Side-chain replacements in a minibinder against a DUF4258 domain-containing protein

Target, a DUF4258 domain-containing protein from a Spirochaetota bacterium: MTITQHCVKQMHNRGITNTMVELVQLFGYQVGDRLIMDKKQIQELLDEINELRHQLLKMYEKGGVAVVEKNGALITAFAIQKRIGKIKKQYKHAG

Starting binder, 77 residues: MNFKNLSPEERKEAIQEIVDAVDRGQTMLKSGKYDKLERLSIRIEIMEKKLELMENGAFPEFLAAMAKRFAEKRAAQ

Here is the predicted structure of the unmutated complex.
Amino acid sequence: MTITQHCVKQMHNRGITNTMVELVQLFGYQVGDRLIMDKKQIQELLDEINELRHQLLKMYEKGGVAVVEKNGALITAFAIQKRIGKIKKQYKHAG
Amino acid sequence: MNFKNLSPEERKEAIQEIVDAVDRGQTMLKSGKYDKLERLSIRIEIMEKKLELMENGAFPEFLAAMAKRFAEKRAAQ
């Protein structure tokens, strides 16, 4: 994607980063000839990301989570923590 | 998808398929039927399709096609 010199100047003057432009391209809604991420849309995305962060923190506290899937069906799921303490201690000792 | 091996007509069809998928995903996000993680998954799928277009130099063509679809929807309402 080509960025015009006018656009580069406006971004500098307005404190708009290349990352912000990329986020609008990836997550923005197209309305006519505009790509838009307004405050409501940004808040919705933040809420979605915060929920993912929350779930990942729970998984981290469990030492990781594994699932077994066959033929499109989830067969079982389990926490990886401590039940593999023998292997975990081997990594600490070796490393 | 590798757009370099596509004829001009095949390229147009591939871009239109992505336009359709993105349009469906945006409709799903507006529907209110999905929870936060489902919405994030939908957004990630849309992002992956847009990244594929960018990698193949097709993002401007996609934007033009999306703008045309937007105009068509307004005319139909």
């Amino acid at each position: 994607m080509t960025i015009t010199q006018h656009c580069v100047k406006q971004m500098h003057n307005r404190g708009i980063t290349n990352t912000m432009v990329e986020l609008v391209q990836l997550f923005g809604y197209q309305v006519g000839d505009r790509l838009i991420m307004d405050k409501k849309q940004i808040q919705e995305l933040l809420d979605e990301i915060n929920e993912l962060r929350h779930q990942l923190l729970k998984m981290y506290e469990k030492g990781g989570v594994a699932v077994v899937e066959k033929n499109g069906a989830l067969i079982t799921a389990f926490a990886i923590q401590k039940r593999i303490g023998k292997i975990k201690k081997q990594y600490k000792h070796a490393g | 998808m590798n757009f370099k091996n596509l004829s001009p007509e095949e390229r147009k069809e591939a871009i239109q398929e992505i336009v359709d998928a993105v349009d469906r995903g945006q409709t799903m996000l507006k529907s209110g039927k999905y929870d936060k993680l489902e919405r994030l998954s939908i957004r990630i799928e849309i992002m992956e399709k847009k990244l594929e277009l960018m990698e193949n130099g097709a993002f401007p063509e996609f934007l033009a096609a999306m703008a045309k679809r937007f105009a068509e929807k307004r005319a139909a309402q």

The site on the target included a helical patch around Leu26 and Phe27, an acidic helical face where Glu44, Asp47, Glu48 and Glu51 lay beside Ile49 and Leu52, and a strand from Tyr29 to Val31. The binder's second helix met the helical surfaces, while its first and third reached the strand.

All structures and binding changes here are a model's predictions for each variant, not measurements. Every mutant was built on and compared with the current lead, initially the starting binder, and replaced residues always belong to the binder.

1. Valine in place of Leu37 was predicted to bind worse. This second-helix leucine had rested against the target's Glu51 and Leu52, and the mutant could not be placed reliably. The shorter, branched valine may have fallen short of that surface.

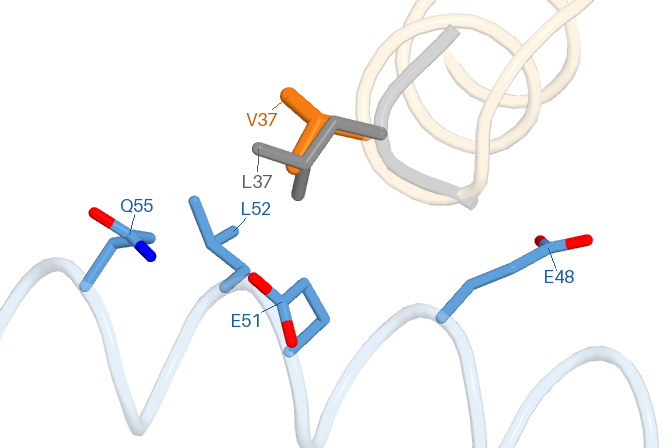
Valine in place of Leu37 near the target's Glu48, Glu51, Leu52 and Gln55, with the old side chain gray, the new one orange and target residues blue. These views use one predicted model apiece and draw its polar contacts as dashes; the text counts only contacts that most of the models share.

2. Tryptophan in place of Phe70 was computed to be about neutral. Both rings lay against the target's Val31 and Gly32 from the third helix. The binder's Met66 gained contact with the target's Gln30 while its Leu63 lost a backbone hydrogen bond there, possibly an even trade. Phe70 stayed.

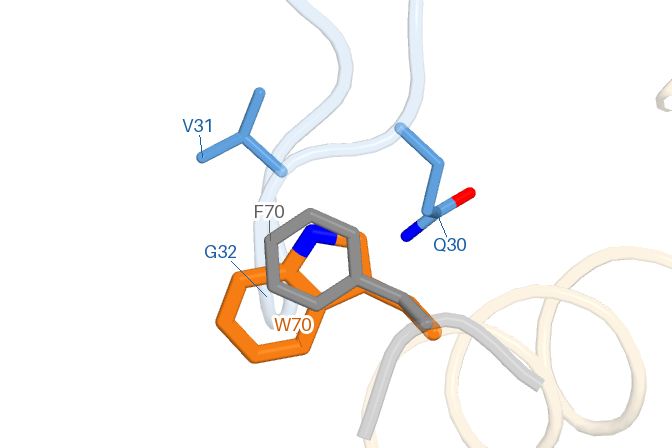
Tryptophan in place of Phe70, with the target's Gln30, Val31 and Gly32.

3. With arginine in place of Lys50, predicted binding hardly changed. This second-helix lysine had hydrogen-bonded to the target's backbone at Gln25, Leu26 and Gly28, and arginine kept the last two bonds. New contacts from the binder's Gln26 and Met66 to the target's Gln30 may have offset the loss. Lys50 was retained.

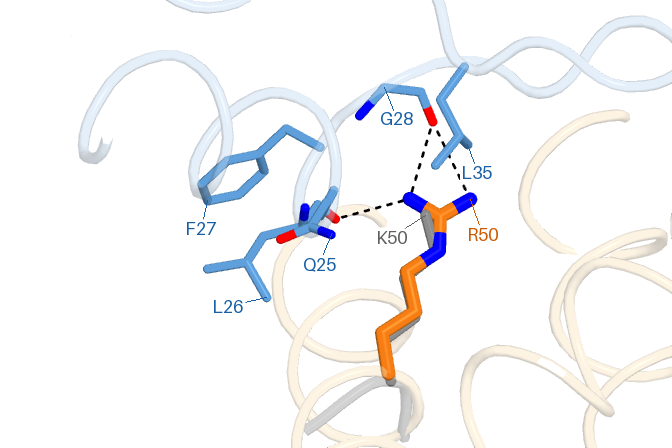
Arginine in place of Lys50, with the target's Gln25 through Gly28 and Leu35.

4. Proline in place of Lys50, together with phenylalanine in place of Leu63, was computed to be unfavorable. No dependable binding arrangement emerged. Proline cannot donate lysine's hydrogen bonds and tends to disrupt helices, while phenylalanine added bulk where the third-helix leucine had met the target's Met1 and Leu35. Either could have been responsible.

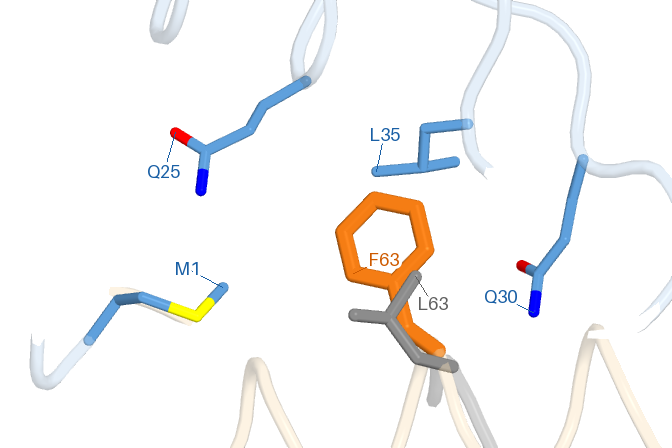
Phenylalanine in place of Leu63, overlaid on the earlier design's pose, with the target's Met1, Gln25, Gln30 and Leu35.

5. Methionine in place of Leu51 made no clear difference to predicted binding. The leucine, in the second helix, had sat against the target's Leu26, which methionine only grazed. A snug fit here seemed dispensable, and the current lead was unchanged.

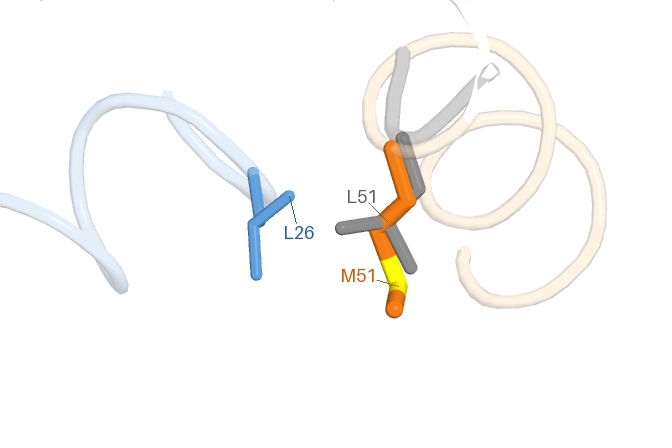
Methionine in place of Leu51, with the target's Leu26.

6. Phenylalanine in place of Ile44 was predicted to bind better. Isoleucine had made no consistent contact from this second-helix position, whereas the longer aromatic side chain reached the target's Leu52. Covering more of that hydrophobic surface plausibly explained the gain, and this mutant became the current lead.

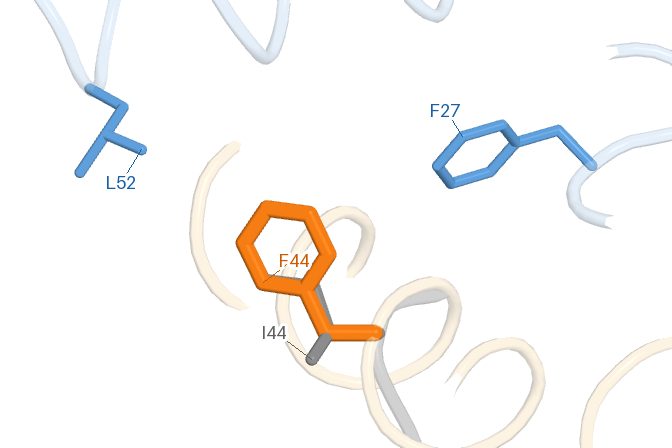
Phenylalanine in place of Ile44, with the target's Phe27 and Leu52.

7. Glutamate in place of Leu63 came out roughly neutral in the prediction. Leucine had leaned on the target's Leu35, while glutamate only brushed Met1, Gln30 and Leu35. Tolerance of a charge suggested a peripheral position, but the replacement was not kept.

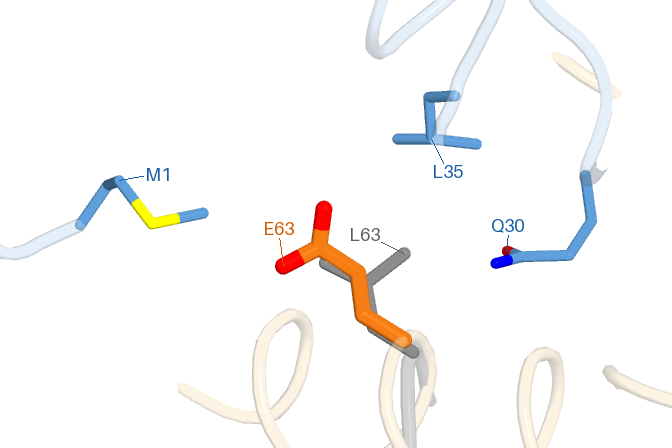
Glutamate in place of Leu63, with the target's Met1, Gln30 and Leu35.

8. Isoleucine in place of Phe44, paired with aspartate in place of Glu55, was predicted to bind worse. The reversion gave up contact with the target's Leu52, and neither acid at binder position 55 engaged the target consistently. Given mutant 6, losing the ring was the likelier cause, although aspartate was never tested alone.

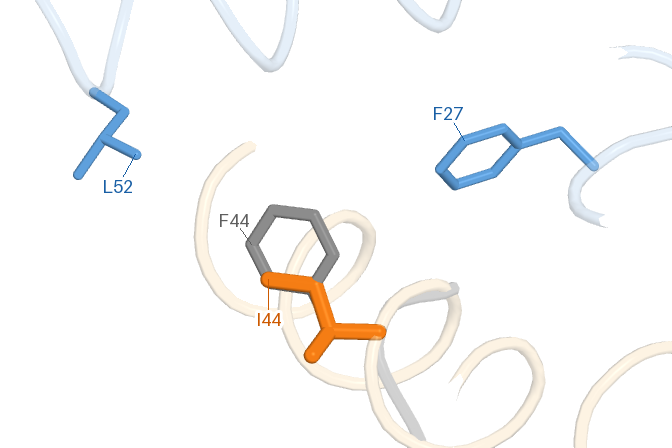
Isoleucine in place of Phe44, with the target's Phe27 and Leu52.

9. Arginine in place of Leu37 was computed to be strongly unfavorable. Leucine's contacts with the target's Glu51 and Leu52 disappeared, and arginine found no lasting partner despite the nearby acids. This spot apparently called for hydrophobic packing more than a complementary charge.

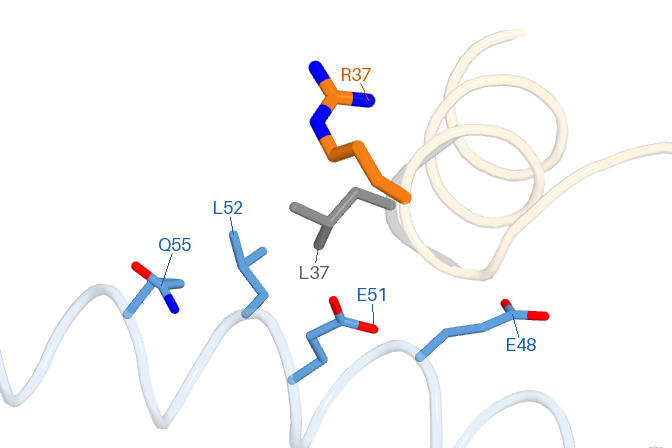
Arginine in place of Leu37, with the target's Glu48, Glu51, Leu52 and Gln55.

10. A mutant with isoleucine in place of Lys50 and arginine in place of Met66 was predicted to bind worse. Isoleucine still touched the target's Leu26 but could not hydrogen-bond to the backbone. In the third helix, arginine only skimmed the target's Gln30, where methionine had nestled. The binder's Met54 also lost contact with Leu26, so no single cause stood out.

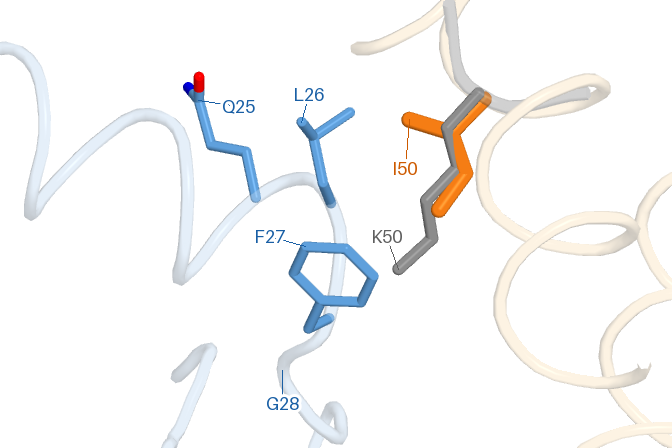
Isoleucine in place of Lys50, with the target's Gln25, Leu26, Phe27 and Gly28.

11. Aspartate in place of Leu37 was predicted to bind far worse. The mutant's position on the target was uncertain, but a short acid would be expected to cover the target's Leu52 poorly and repel its Glu51. With valine and arginine also unfavorable, leucine's size and nonpolar character both seemed to matter.

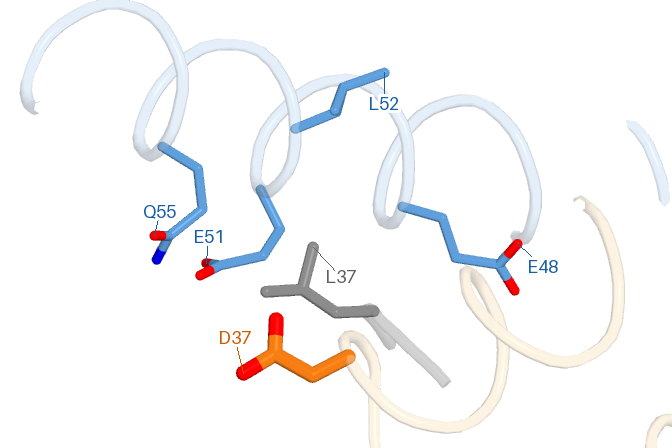
Aspartate in place of Leu37, with the target's Glu48, Glu51, Leu52 and Gln55.

12. Glutamate in place of Lys36, combined with alanine in place of Leu40, was computed to be unfavorable. Both sat in the second helix. Glutamate kept lysine's contacts with the target's Asp47, Glu48 and Glu51, but put negative charge among acids. Alanine retained the target's Leu52 while losing Glu48 and Ile49. Repulsion, lost packing or both could have contributed.

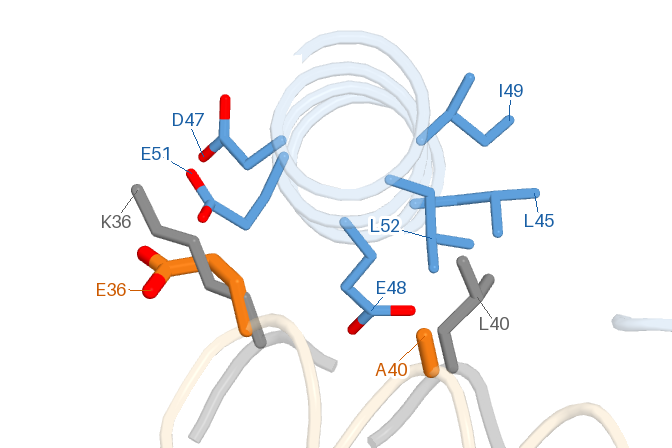
Glutamate in place of Lys36 and alanine in place of Leu40, with the target's Leu45, Asp47, Glu48, Ile49, Glu51 and Leu52.

13. Tyrosine in place of Arg43 proved highly unfavorable in the computation. From the second helix, arginine had formed salt bridges with the target's Glu44 and Glu48 and lain against Phe27. No convincing complex was modelled with tyrosine, probably because a neutral, rigid ring could not replace that double charge pairing.

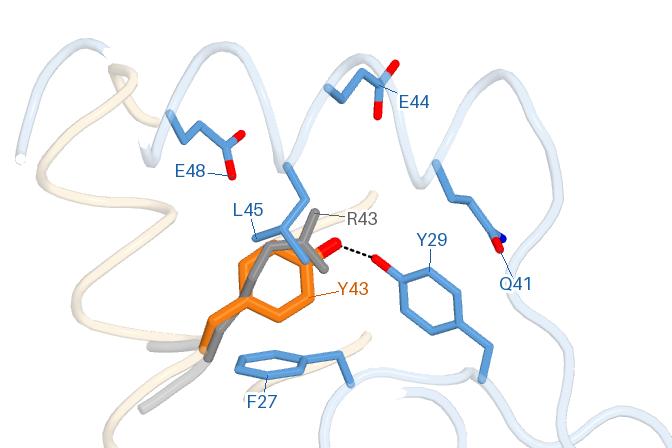
Tyrosine in place of Arg43, with the target's Phe27, Tyr29, Gln41, Glu44, Leu45 and Glu48.

14. Tryptophan in place of Phe70, now on the Phe44 background, was computed to be favorable. The partners remained the target's Val31 and Gly32. A broader ring may have covered them better, but the contacts did not explain the difference from mutant 2. This became the current lead.

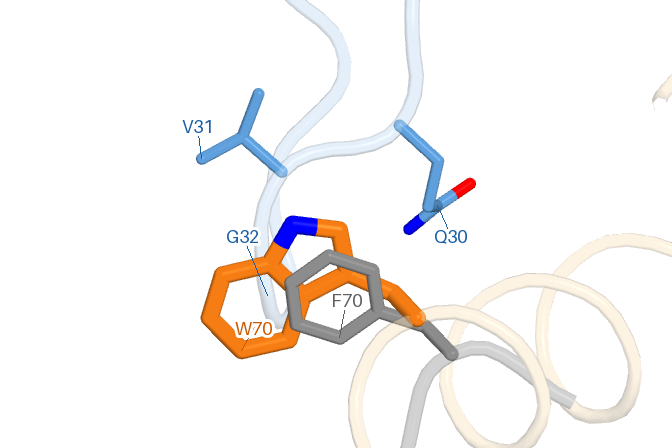
Tryptophan in place of Phe70, with the target's Gln30, Val31 and Gly32.

15. Arginine in place of Lys50, this time alongside Phe44 and Trp70, was predicted to bind worse. As in mutant 3, it lost the hydrogen bond to the target's Gln25 backbone and kept those to Leu26 and Gly28. The binder's Phe44 gained contact with the target's Phe27, apparently too little to compensate. Lysine's compact tip may have fitted these backbone oxygens better.

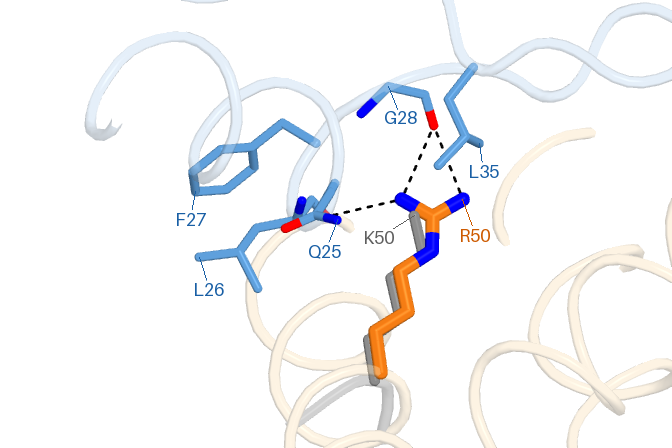
Arginine in place of Lys50, with the target's Gln25 through Gly28 and Leu35.

16. With glutamate in place of Arg39, the binder was predicted to bind much worse. This second-helix arginine had made salt bridges to the target's Glu44 and Glu48. Glutamate lost both and brought a like charge close to Glu48, presumably turning attraction into repulsion. The binder's Arg43 also lost contact with the target's Leu45.

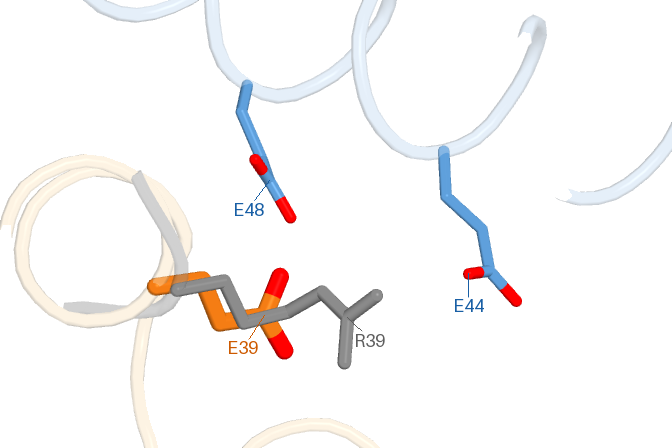
Glutamate in place of Arg39, with the target's Glu44 and Glu48.

17. Glutamine in place of Arg39 was computed to be unfavorable. It still touched the target's Glu48 but formed no salt bridges, and the binder's Arg43 again parted from the target's Leu45. The milder penalty than with glutamate suggested that losing the positive charge was costly and reversing it more so.

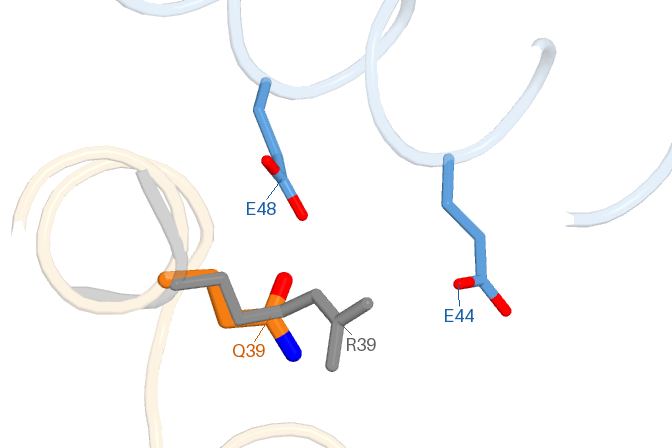
Glutamine in place of Arg39, with the target's Glu44 and Glu48.

18. Alanine in place of Glu13, together with lysine in place of Met54, was predicted to bind better. Position 13, in the first helix, had no regular target contact either way. In the second helix, lysine exchanged methionine's packing against the target's Gln25 and Leu26 for a hydrogen bond to Gln25. That bond may have helped, as might the more positive charge facing an acidic site, but neither replacement was isolated. Both entered the current lead.

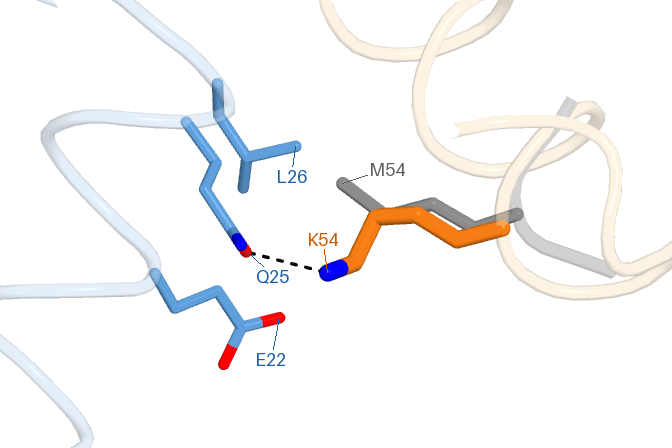
Lysine in place of Met54, with the target's Glu22, Gln25 and Leu26.

19. Methionine in place of Lys36, along with threonine in place of Phe59, was predicted to bind far worse. The mutant had no trustworthy placement. It lacked both a positive charge beside the target's Asp47, Glu48 and Glu51 and the third-helix ring that had met the target's Met1 and Gln25. The two effects could not be separated.

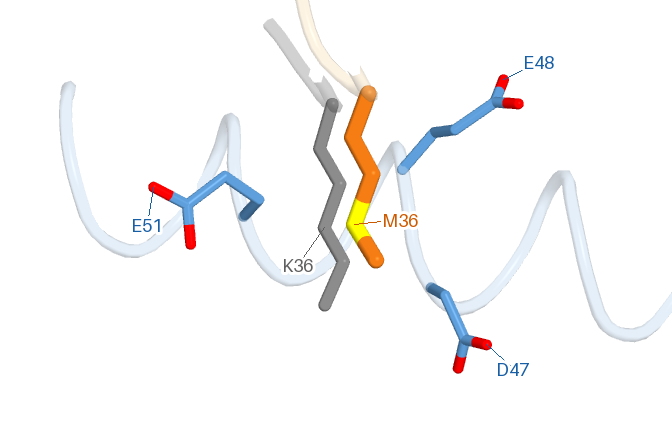
Methionine in place of Lys36, with the target's Asp47, Glu48 and Glu51.

The best design was mutant 18, carrying Ala13, Phe44, Lys54 and Trp70. Its interface was modelled with confidence, and it was predicted to bind far better than the starting binder.

Final sequence: MNFKNLSPEERKAAIQEIVDAVDRGQTMLKSGKYDKLERLSIRFEIMEKKLELKENGAFPEFLAAMAKRWAEKRAAQ

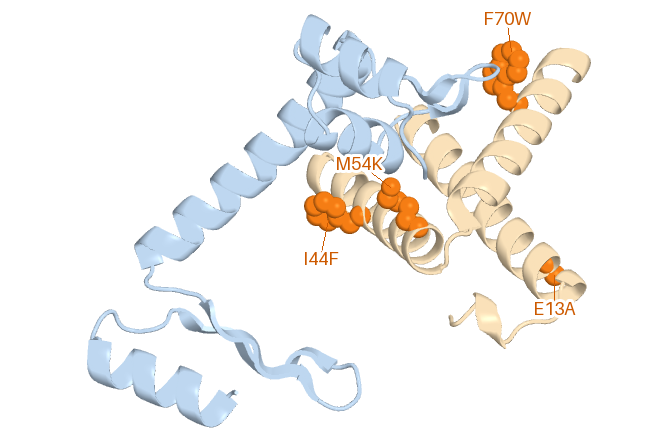
The final complex, with the target pale blue, the binder pale orange and side chains that differ from the start as orange spheres.

Overall, the predictions favored a second helix combining positive charge with hydrophobic packing. Arginines at binder positions 39 and 43 paired with the target's Glu44 and Glu48, and leucine at 37 covered its Leu52. Phenylalanine was preferred at 44, although its Leu52 contact was not evident in the final model. Lysine at 50 suited the target's backbone around Gln25 and Leu26, and tryptophan at 70 suited its Val31 and Gly32, though the gain appeared only with Phe44 present.

Support for the binder's Lys36, Leu40, Lys54, Phe59 and Met66 came only from paired replacements, while positions 51 and 63 each tolerated a looser contact. The predictions argued against a shorter or charged residue at 37, giving up either arginine, losing the hydrogen bonds at 50, and pointing an acid at the target's glutamates.